Q: The target is a YecA family protein from Stenotrophomonas, possibly a single domain of it: MALIALDDPRWAELQHAYGAADDIPELLANISIPKNERSEDDPIEDTWHELWSSLCHQGDVYSASFAAVPHIVNALLLQPKPLTFDFVGLPISIEMERREAGIALPDIAEPEYSEALHRLAKFAGSVVMEKHDFSTSTCLLTALALEHGNAAAAWVLAFVVSGERDEMEEAMELFRNR

The starting design is a 75-residue minibinder: MDELLKLINDPELVQRAIDLRDAIRNNTFERRDAFKFLKFVSDQKDEQTRRAGLAVALELMKAQFRQFLRNKYPQ

Here is the predicted structure of the unmutated complex.
Amino acid sequence: MALIALDDPRWAELQHAYGAADDIPELLANISIPKNERSEDDPIEDTWHELWSSLCHQGDVYSASFAAVPHIVNALLLQPKPLTFDFVGLPISIEMERREAGIALPDIAEPEYSEALHRLAKFAGSVVMEKHDFSTSTCLLTALALEHGNAAAAWVLAFVVSGERDEMEEAMELFRNR
Amino acid sequence: MDELLKLINDPELVQRAIDLRDAIRNNTFERRDAFKFLKFVSDQKDEQTRRAGLAVALELMKAQFRQFLRNKYPQ
Repeated sequence: MALIALDDPRWAELQHAYGAADDIPELLANISIPKNERSEDDPIEDTWHELWSSLCHQGDVYSASFAAVPHIVNALLLQPKPLTFDFVGLPISIEMERREAGIALPDIAEPEYSEALHRLAKFAGSVVMEKHDFSTSTCLLTALALEHGNAAAAWVLAFVVSGERDEMEEAMELFRNR
Repeated sequence: MDELLKLINDPELVQRAIDLRDAIRNNTFERRDAFKFLKFVSDQKDEQTRRAGLAVALELMKAQFRQFLRNKYPQ
């Protein structure tokens, strides 16, 4: 079963937060641009902003969200490092919100969605022991929790992603010293 | 979250949960208060209240992560 490719006219039949998703393939191609080939006028953060706003809007997810996940994972797996939050964060957020919304896997048009999440989890396991910033390392742990079907652990870890290491250590001392 | 709050027999715990929800919505959330909430839940002697309190804590964590994303990428 083939991935919905970036040039597939079916993107116009998918939806995101603002309507038809035929604008999404361009954004997905953009995040694949190597760092040394990016224009200073086209910071990747602007593309991530568009992708987050369209595909995971206020916690809502759409048919285009699921179709995008394999492409985001492909871009992550094929690019030279460093690893950044958004490549892991957006796919795991889409999956967590899919589960919250009760959207069943058979109802998803993208046939490669589940396999893409599995590939993300395998990648996370392969790099988790390397040095990463706090948010990235915690996102990698979240991806592993989702692979094991533990949505509650994933949400706790997602909450940790939003913090700083010093804050978490201070919080642990509160429990220790009661 | 409202259904879970009905299972909590401690009015102070209910009020703390509401205050955290409001702080998240108003973008004045302080993580230290979330950990104090969890500590207060863990100290509850009533099993139903403790279980409901933990479920509320999870709902609040979801809300805070969503707010974190909105702050990073305003919509």

Where does it sit?

A: Binder helices 3 and 4 meet a largely helical target surface, including hydrophobic Trp155, Phe159 and Met168 and acidic Glu100, Glu167 and Glu170. The binder's tail reaches the target's Trp48 and His49. Every structure and effect described here comes from computer prediction rather than measurement.

Q: What does R70V do?

A: Binder Arg70, in helix 4, rests against target Gln58. Predicted binding is reduced, so the starting design remains the running best. Valine still touches Gln58, but binder Gln75 loses its hydrogen bond to that residue's backbone, a possible cause.

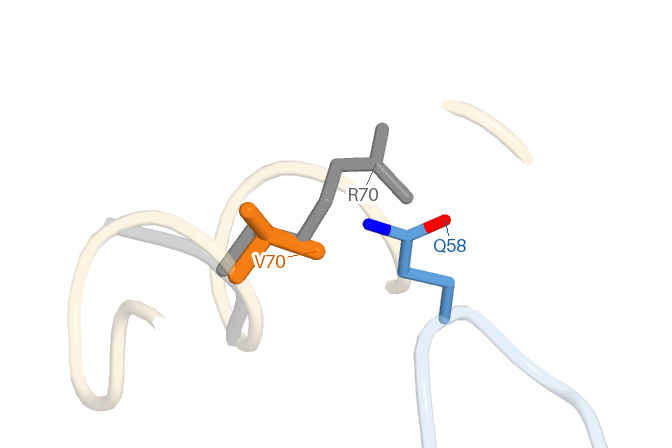
R70V beside target Gln58, with the old side chain gray, the new one orange and target residues blue. Dashes in these pictures mark polar contacts in a single prediction; some don't hold up in repeat predictions, and the text doesn't count them.

Q: And L58M?

A: Binder Leu58, in helix 4, only grazes target Ala152, Trp155 and Val156. Predicted binding is essentially unchanged, and leucine stays. Methionine settles against Ala152 and Val156, and binder Phe65 reaches target Val161, apparently to little benefit.

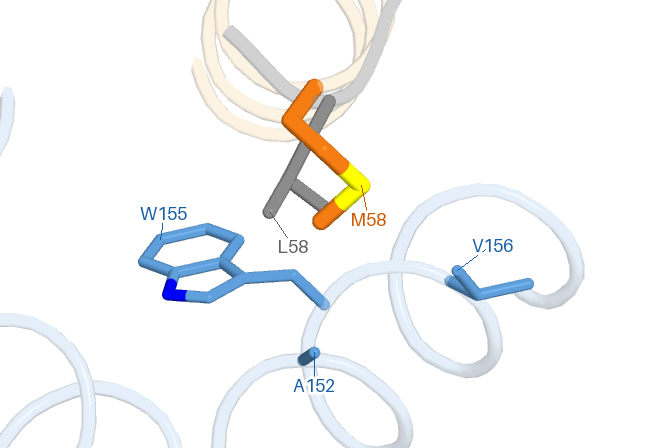
L58M with target Ala152, Trp155 and Val156.

Q: What about R32K+F65L?

A: Binder Arg32, in helix 3, forms a salt bridge with target Glu170, while Phe65, in helix 4, lies against target Trp155 and Ala158. The variant underperforms badly in silico and is dropped. No reliable binding arrangement emerges, so contacts cannot show which substitution is responsible.

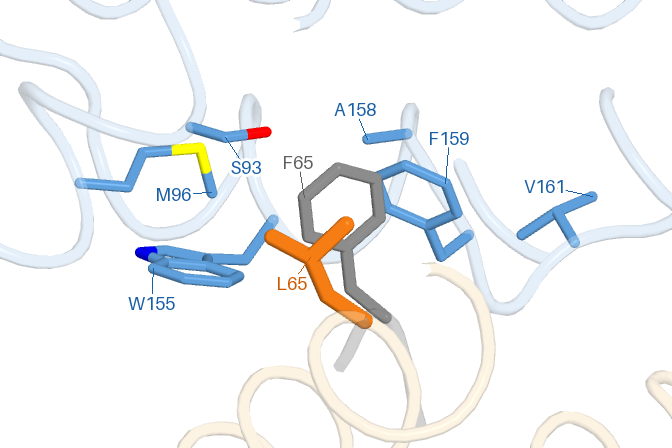
F65L with target Trp155, Ala158 and Phe159.

Q: How does R32E+L58K fare?

A: This changes the binder's partner for target Glu170 and the leucine skimming target Val156. The pair is computed to be strongly unfavorable, with no dependable placement. Charge repulsion at Glu170 or a lysine in hydrophobic surroundings could contribute, but neither is isolated.

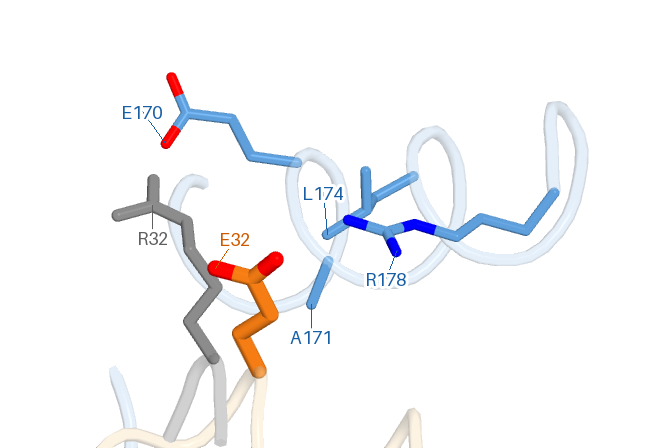
R32E with target Glu170, Ala171 and Leu174.

Q: And M61H+K72F?

A: In binder helix 4, Met61 touches target Val156 and Phe159, and Lys72 touches target Phe85. Predicted binding is sharply reduced, leaving the running best as it is. The complex is too uncertain to reveal a cause.

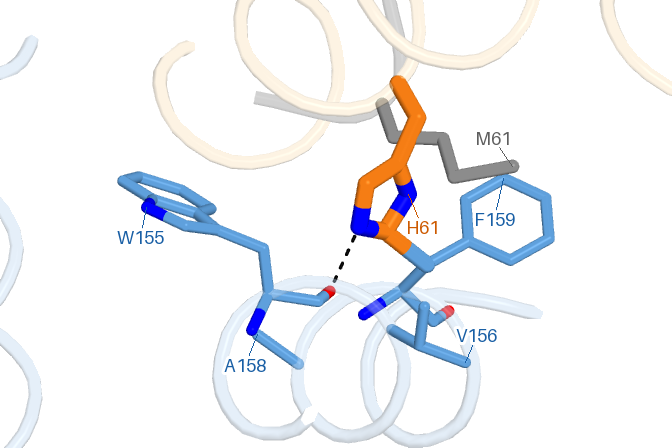
M61H with target Val156 and Phe159.

Q: What happens with F35E+F65P?

A: Binder Phe35, in helix 3, nestles among target Phe159, Met168, Ala171 and Phe175, and binder Phe65 meets target Trp155 and Ala158. This variant greatly underperforms in silico and has no trustworthy pose. Burying a charge and putting proline in a helix are both plausible costs.

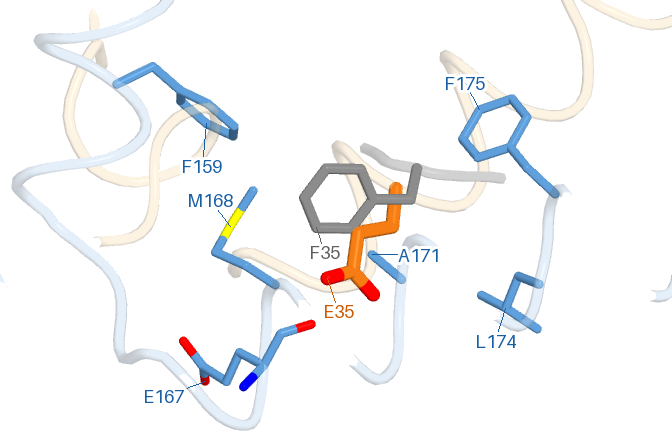
F35E laid onto the earlier design's pose, with target Phe159, Met168, Ala171 and Phe175.

Q: What about F65Y?

A: This alters the same binder ring beside target Trp155 and Ala158. Predicted binding is improved, making this the running best. Tyrosine keeps both contacts and adds a hydrogen bond to target Ser93. That probably explains the gain, which comes even though binder Arg32 loses its salt bridge in this model.

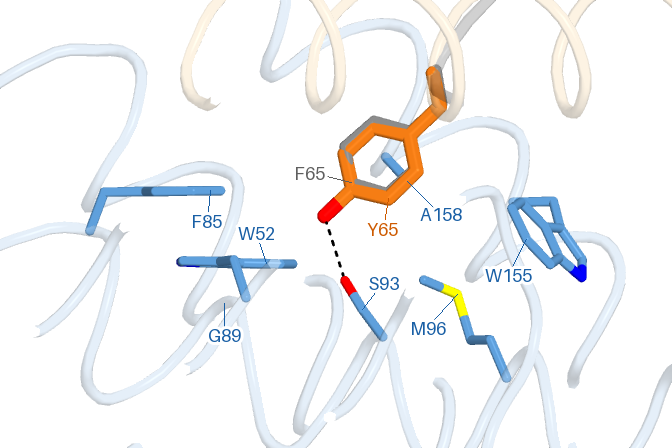
F65Y with target Ser93, Trp155 and Ala158.

Q: And K39I+Y65F?

A: Binder Lys39, in helix 3, touches target Phe175 and the similarly charged Arg178, while binder Tyr65 bonds to target Ser93. The pair is computed to be roughly neutral and is not kept. Isoleucine retains both contacts without the charge, and phenylalanine gives up the hydrogen bond. Relieved repulsion may offset the lost bond.

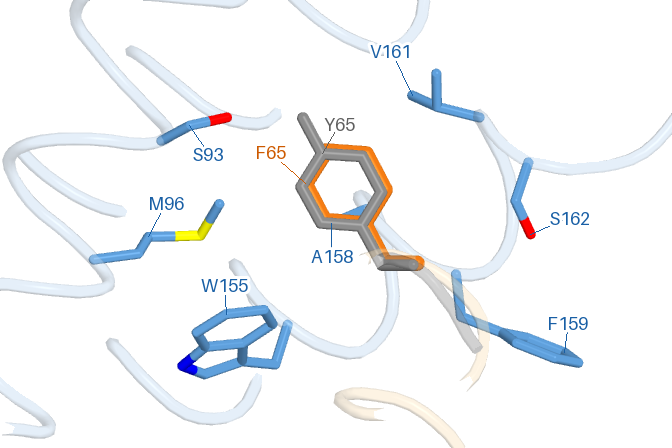
Y65F with target Ser93, Trp155 and Ala158.

Q: What does R31F do?

A: Binder Arg31, in helix 3, hydrogen-bonds to target Ser162 and the Phe159 backbone, forms a salt bridge with Glu167, and touches Gly163 and Met168. The variant outperforms the running best in silico and replaces it. Phenylalanine touches all five residues with no polar bonds. Perhaps a nonpolar ring covers this patch at a lower cost in shedding water.

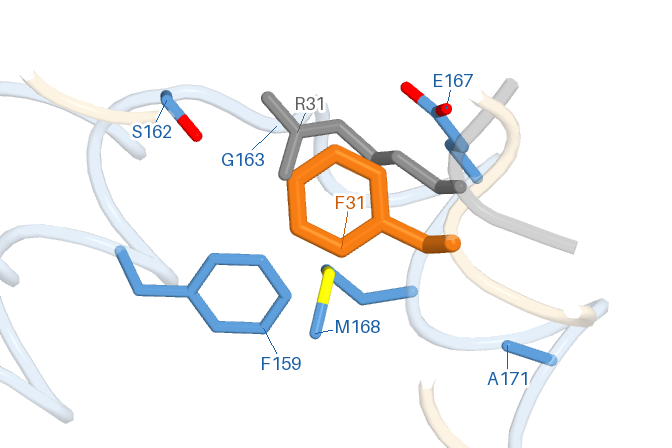
R31F with target Phe159, Ser162, Gly163, Glu167 and Met168.

Q: How about F35W+K39I?

A: Binder Phe35 now contacts target Met168, Ala171 and Phe175, and binder Lys39 still sits by target Phe175 and Arg178. Predicted binding is greatly improved, and both substitutions carry forward. Tryptophan spans target Phe159, Met168, Ala171 and Leu174 and hydrogen-bonds to the Glu167 backbone. Isoleucine meets target Leu174, Phe175 and Arg178, and binder Arg32 leans onto target Glu170. Broader packing, the new bond and less repulsion may all help, though their shares cannot be separated.

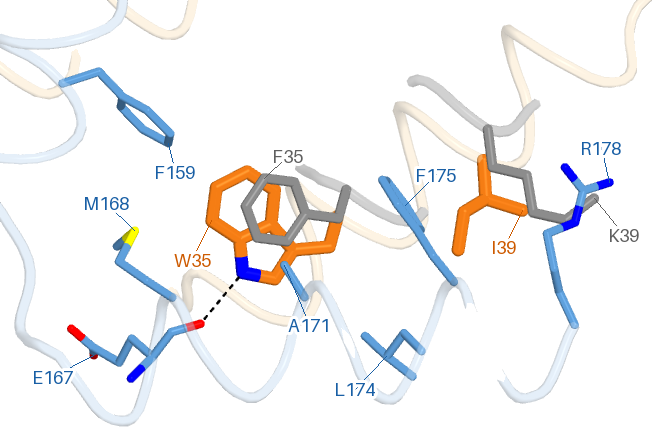
F35W+K39I with target Phe159, Glu167, Met168, Leu174, Phe175 and Arg178.

Q: And R32W?

A: In the running best, binder Arg32 both touches target Glu170 and forms a salt bridge with it. The substitution is computed to be highly unfavorable and is discarded. Tryptophan lies on target Ala171 and Leu174 instead, while binder Trp35 loses its backbone hydrogen bond and its contact with target Phe159. Both the missing charge pair and the disturbed neighbor probably matter.

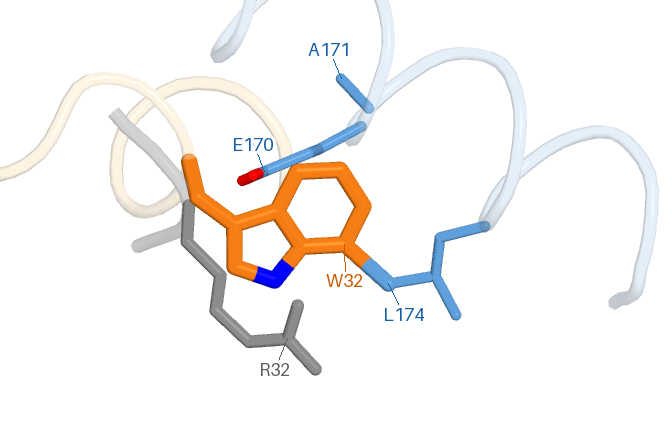
R32W with target Glu170, Ala171 and Leu174.

Q: What about R32L?

A: This replaces the same partner of target Glu170. Predicted binding is reduced, though less severely, so arginine stays. Leucine touches target Glu170 and Ala171 but cannot form a salt bridge, and binder Trp35 again loses its hydrogen bond, suggesting a shared cause.

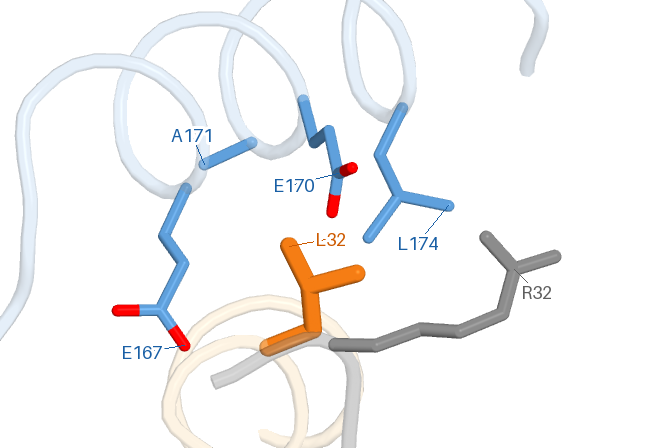
R32L with target Glu167, Glu170 and Ala171.

Q: How does K62R fare?

A: Binder Lys62, in helix 4, lies against target Trp155 and pairs with Glu100. The variant underperforms in silico by a wide margin. Arginine keeps both interactions, so the contacts do not explain the drop.

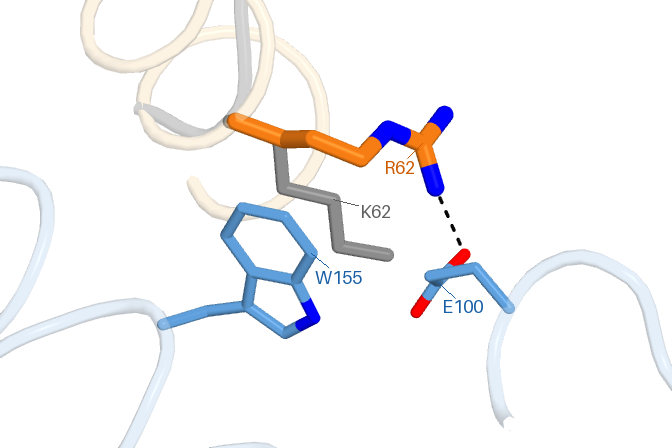
K62R with target Glu100 and Trp155.

Q: And A34L?

A: Binder Ala34, in helix 3, just brushes target Phe159. The change is computed to be unfavorable, and alanine remains. Leucine makes fuller contact with Phe159, which leaves the decline unexplained.

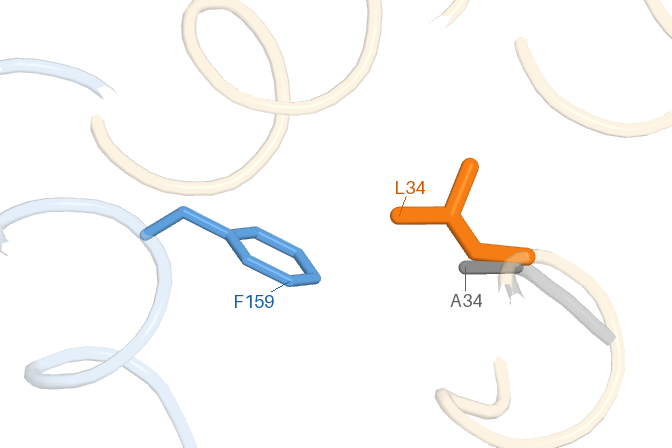
A34L with target Phe159.

Q: What does F31Y do?

A: Binder Phe31 covers target Phe159, Ser162, Gly163, Glu167 and Met168. Predicted binding is reduced, so phenylalanine stays. Tyrosine keeps those contacts and adds hydrogen bonds to Ser162 and the backbones of Phe159 and Gly163. As with arginine, these bonds may not repay the cost of removing a polar group from water.

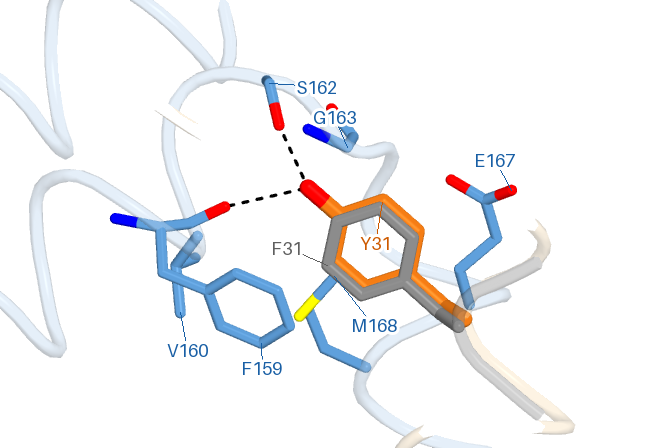
F31Y with target Phe159, Ser162 and Gly163.

Q: And Y65Q?

A: Binder Tyr65 bonds to target Ser93 and rests on Ala158. The variant heavily underperforms the running best in silico, and its placement is uncertain. Glutamine can also form hydrogen bonds, so the ring's bulk and reach are probably what is missing.

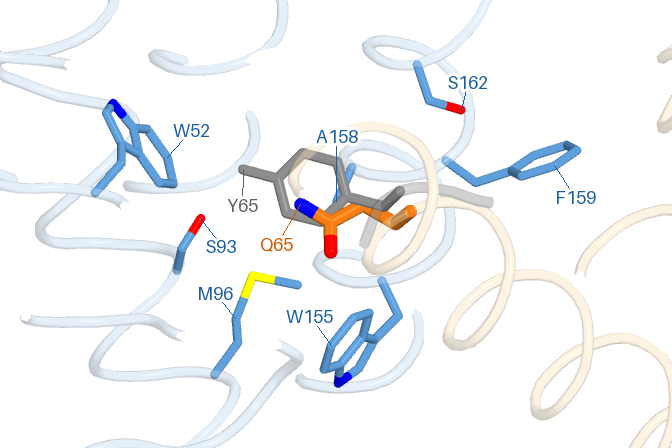
Y65Q with target Ser93, Trp155 and Ala158.

Q: Which design is best overall?

A: The one carrying R31F+F35W+K39I+F65Y, with a confidently modelled interface and predicted binding far above that of the start: MDELLKLINDPELVQRAIDLRDAIRNNTFEFRDAWKFLIFVSDQKDEQTRRAGLAVALELMKAQYRQFLRNKYPQ

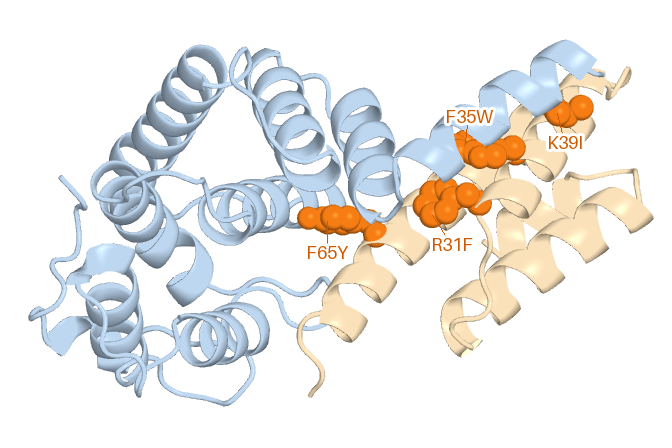
The whole final complex, with the target pale blue, the binder pale orange and side chains that differ from the start as orange spheres.

Q: What does this target want from a binder?

A: On binder helix 3, the predictions favor hydrophobic cover for the target surface from Phe159 to Phe175: phenylalanine at 31, and tryptophan at 35 together with isoleucine at 39. Arginine at 32 supplies a partner for target Glu170. On helix 4, they favor tyrosine at 65, reaching target Ser93, and lysine at 62, beside target Glu100. Binder Leu69 and Tyr73 also sit against target Trp52, though no variant tests them.

The predictions argue against arginine or tyrosine at 31, tryptophan or leucine at 32, leucine at 34, arginine at 62 and valine at 70. Every variant lacking an aromatic ring at 65 is computed to be strongly unfavorable, although only Y65Q isolates that position. Extra contacts or hydrogen bonds do not by themselves ensure better predicted binding.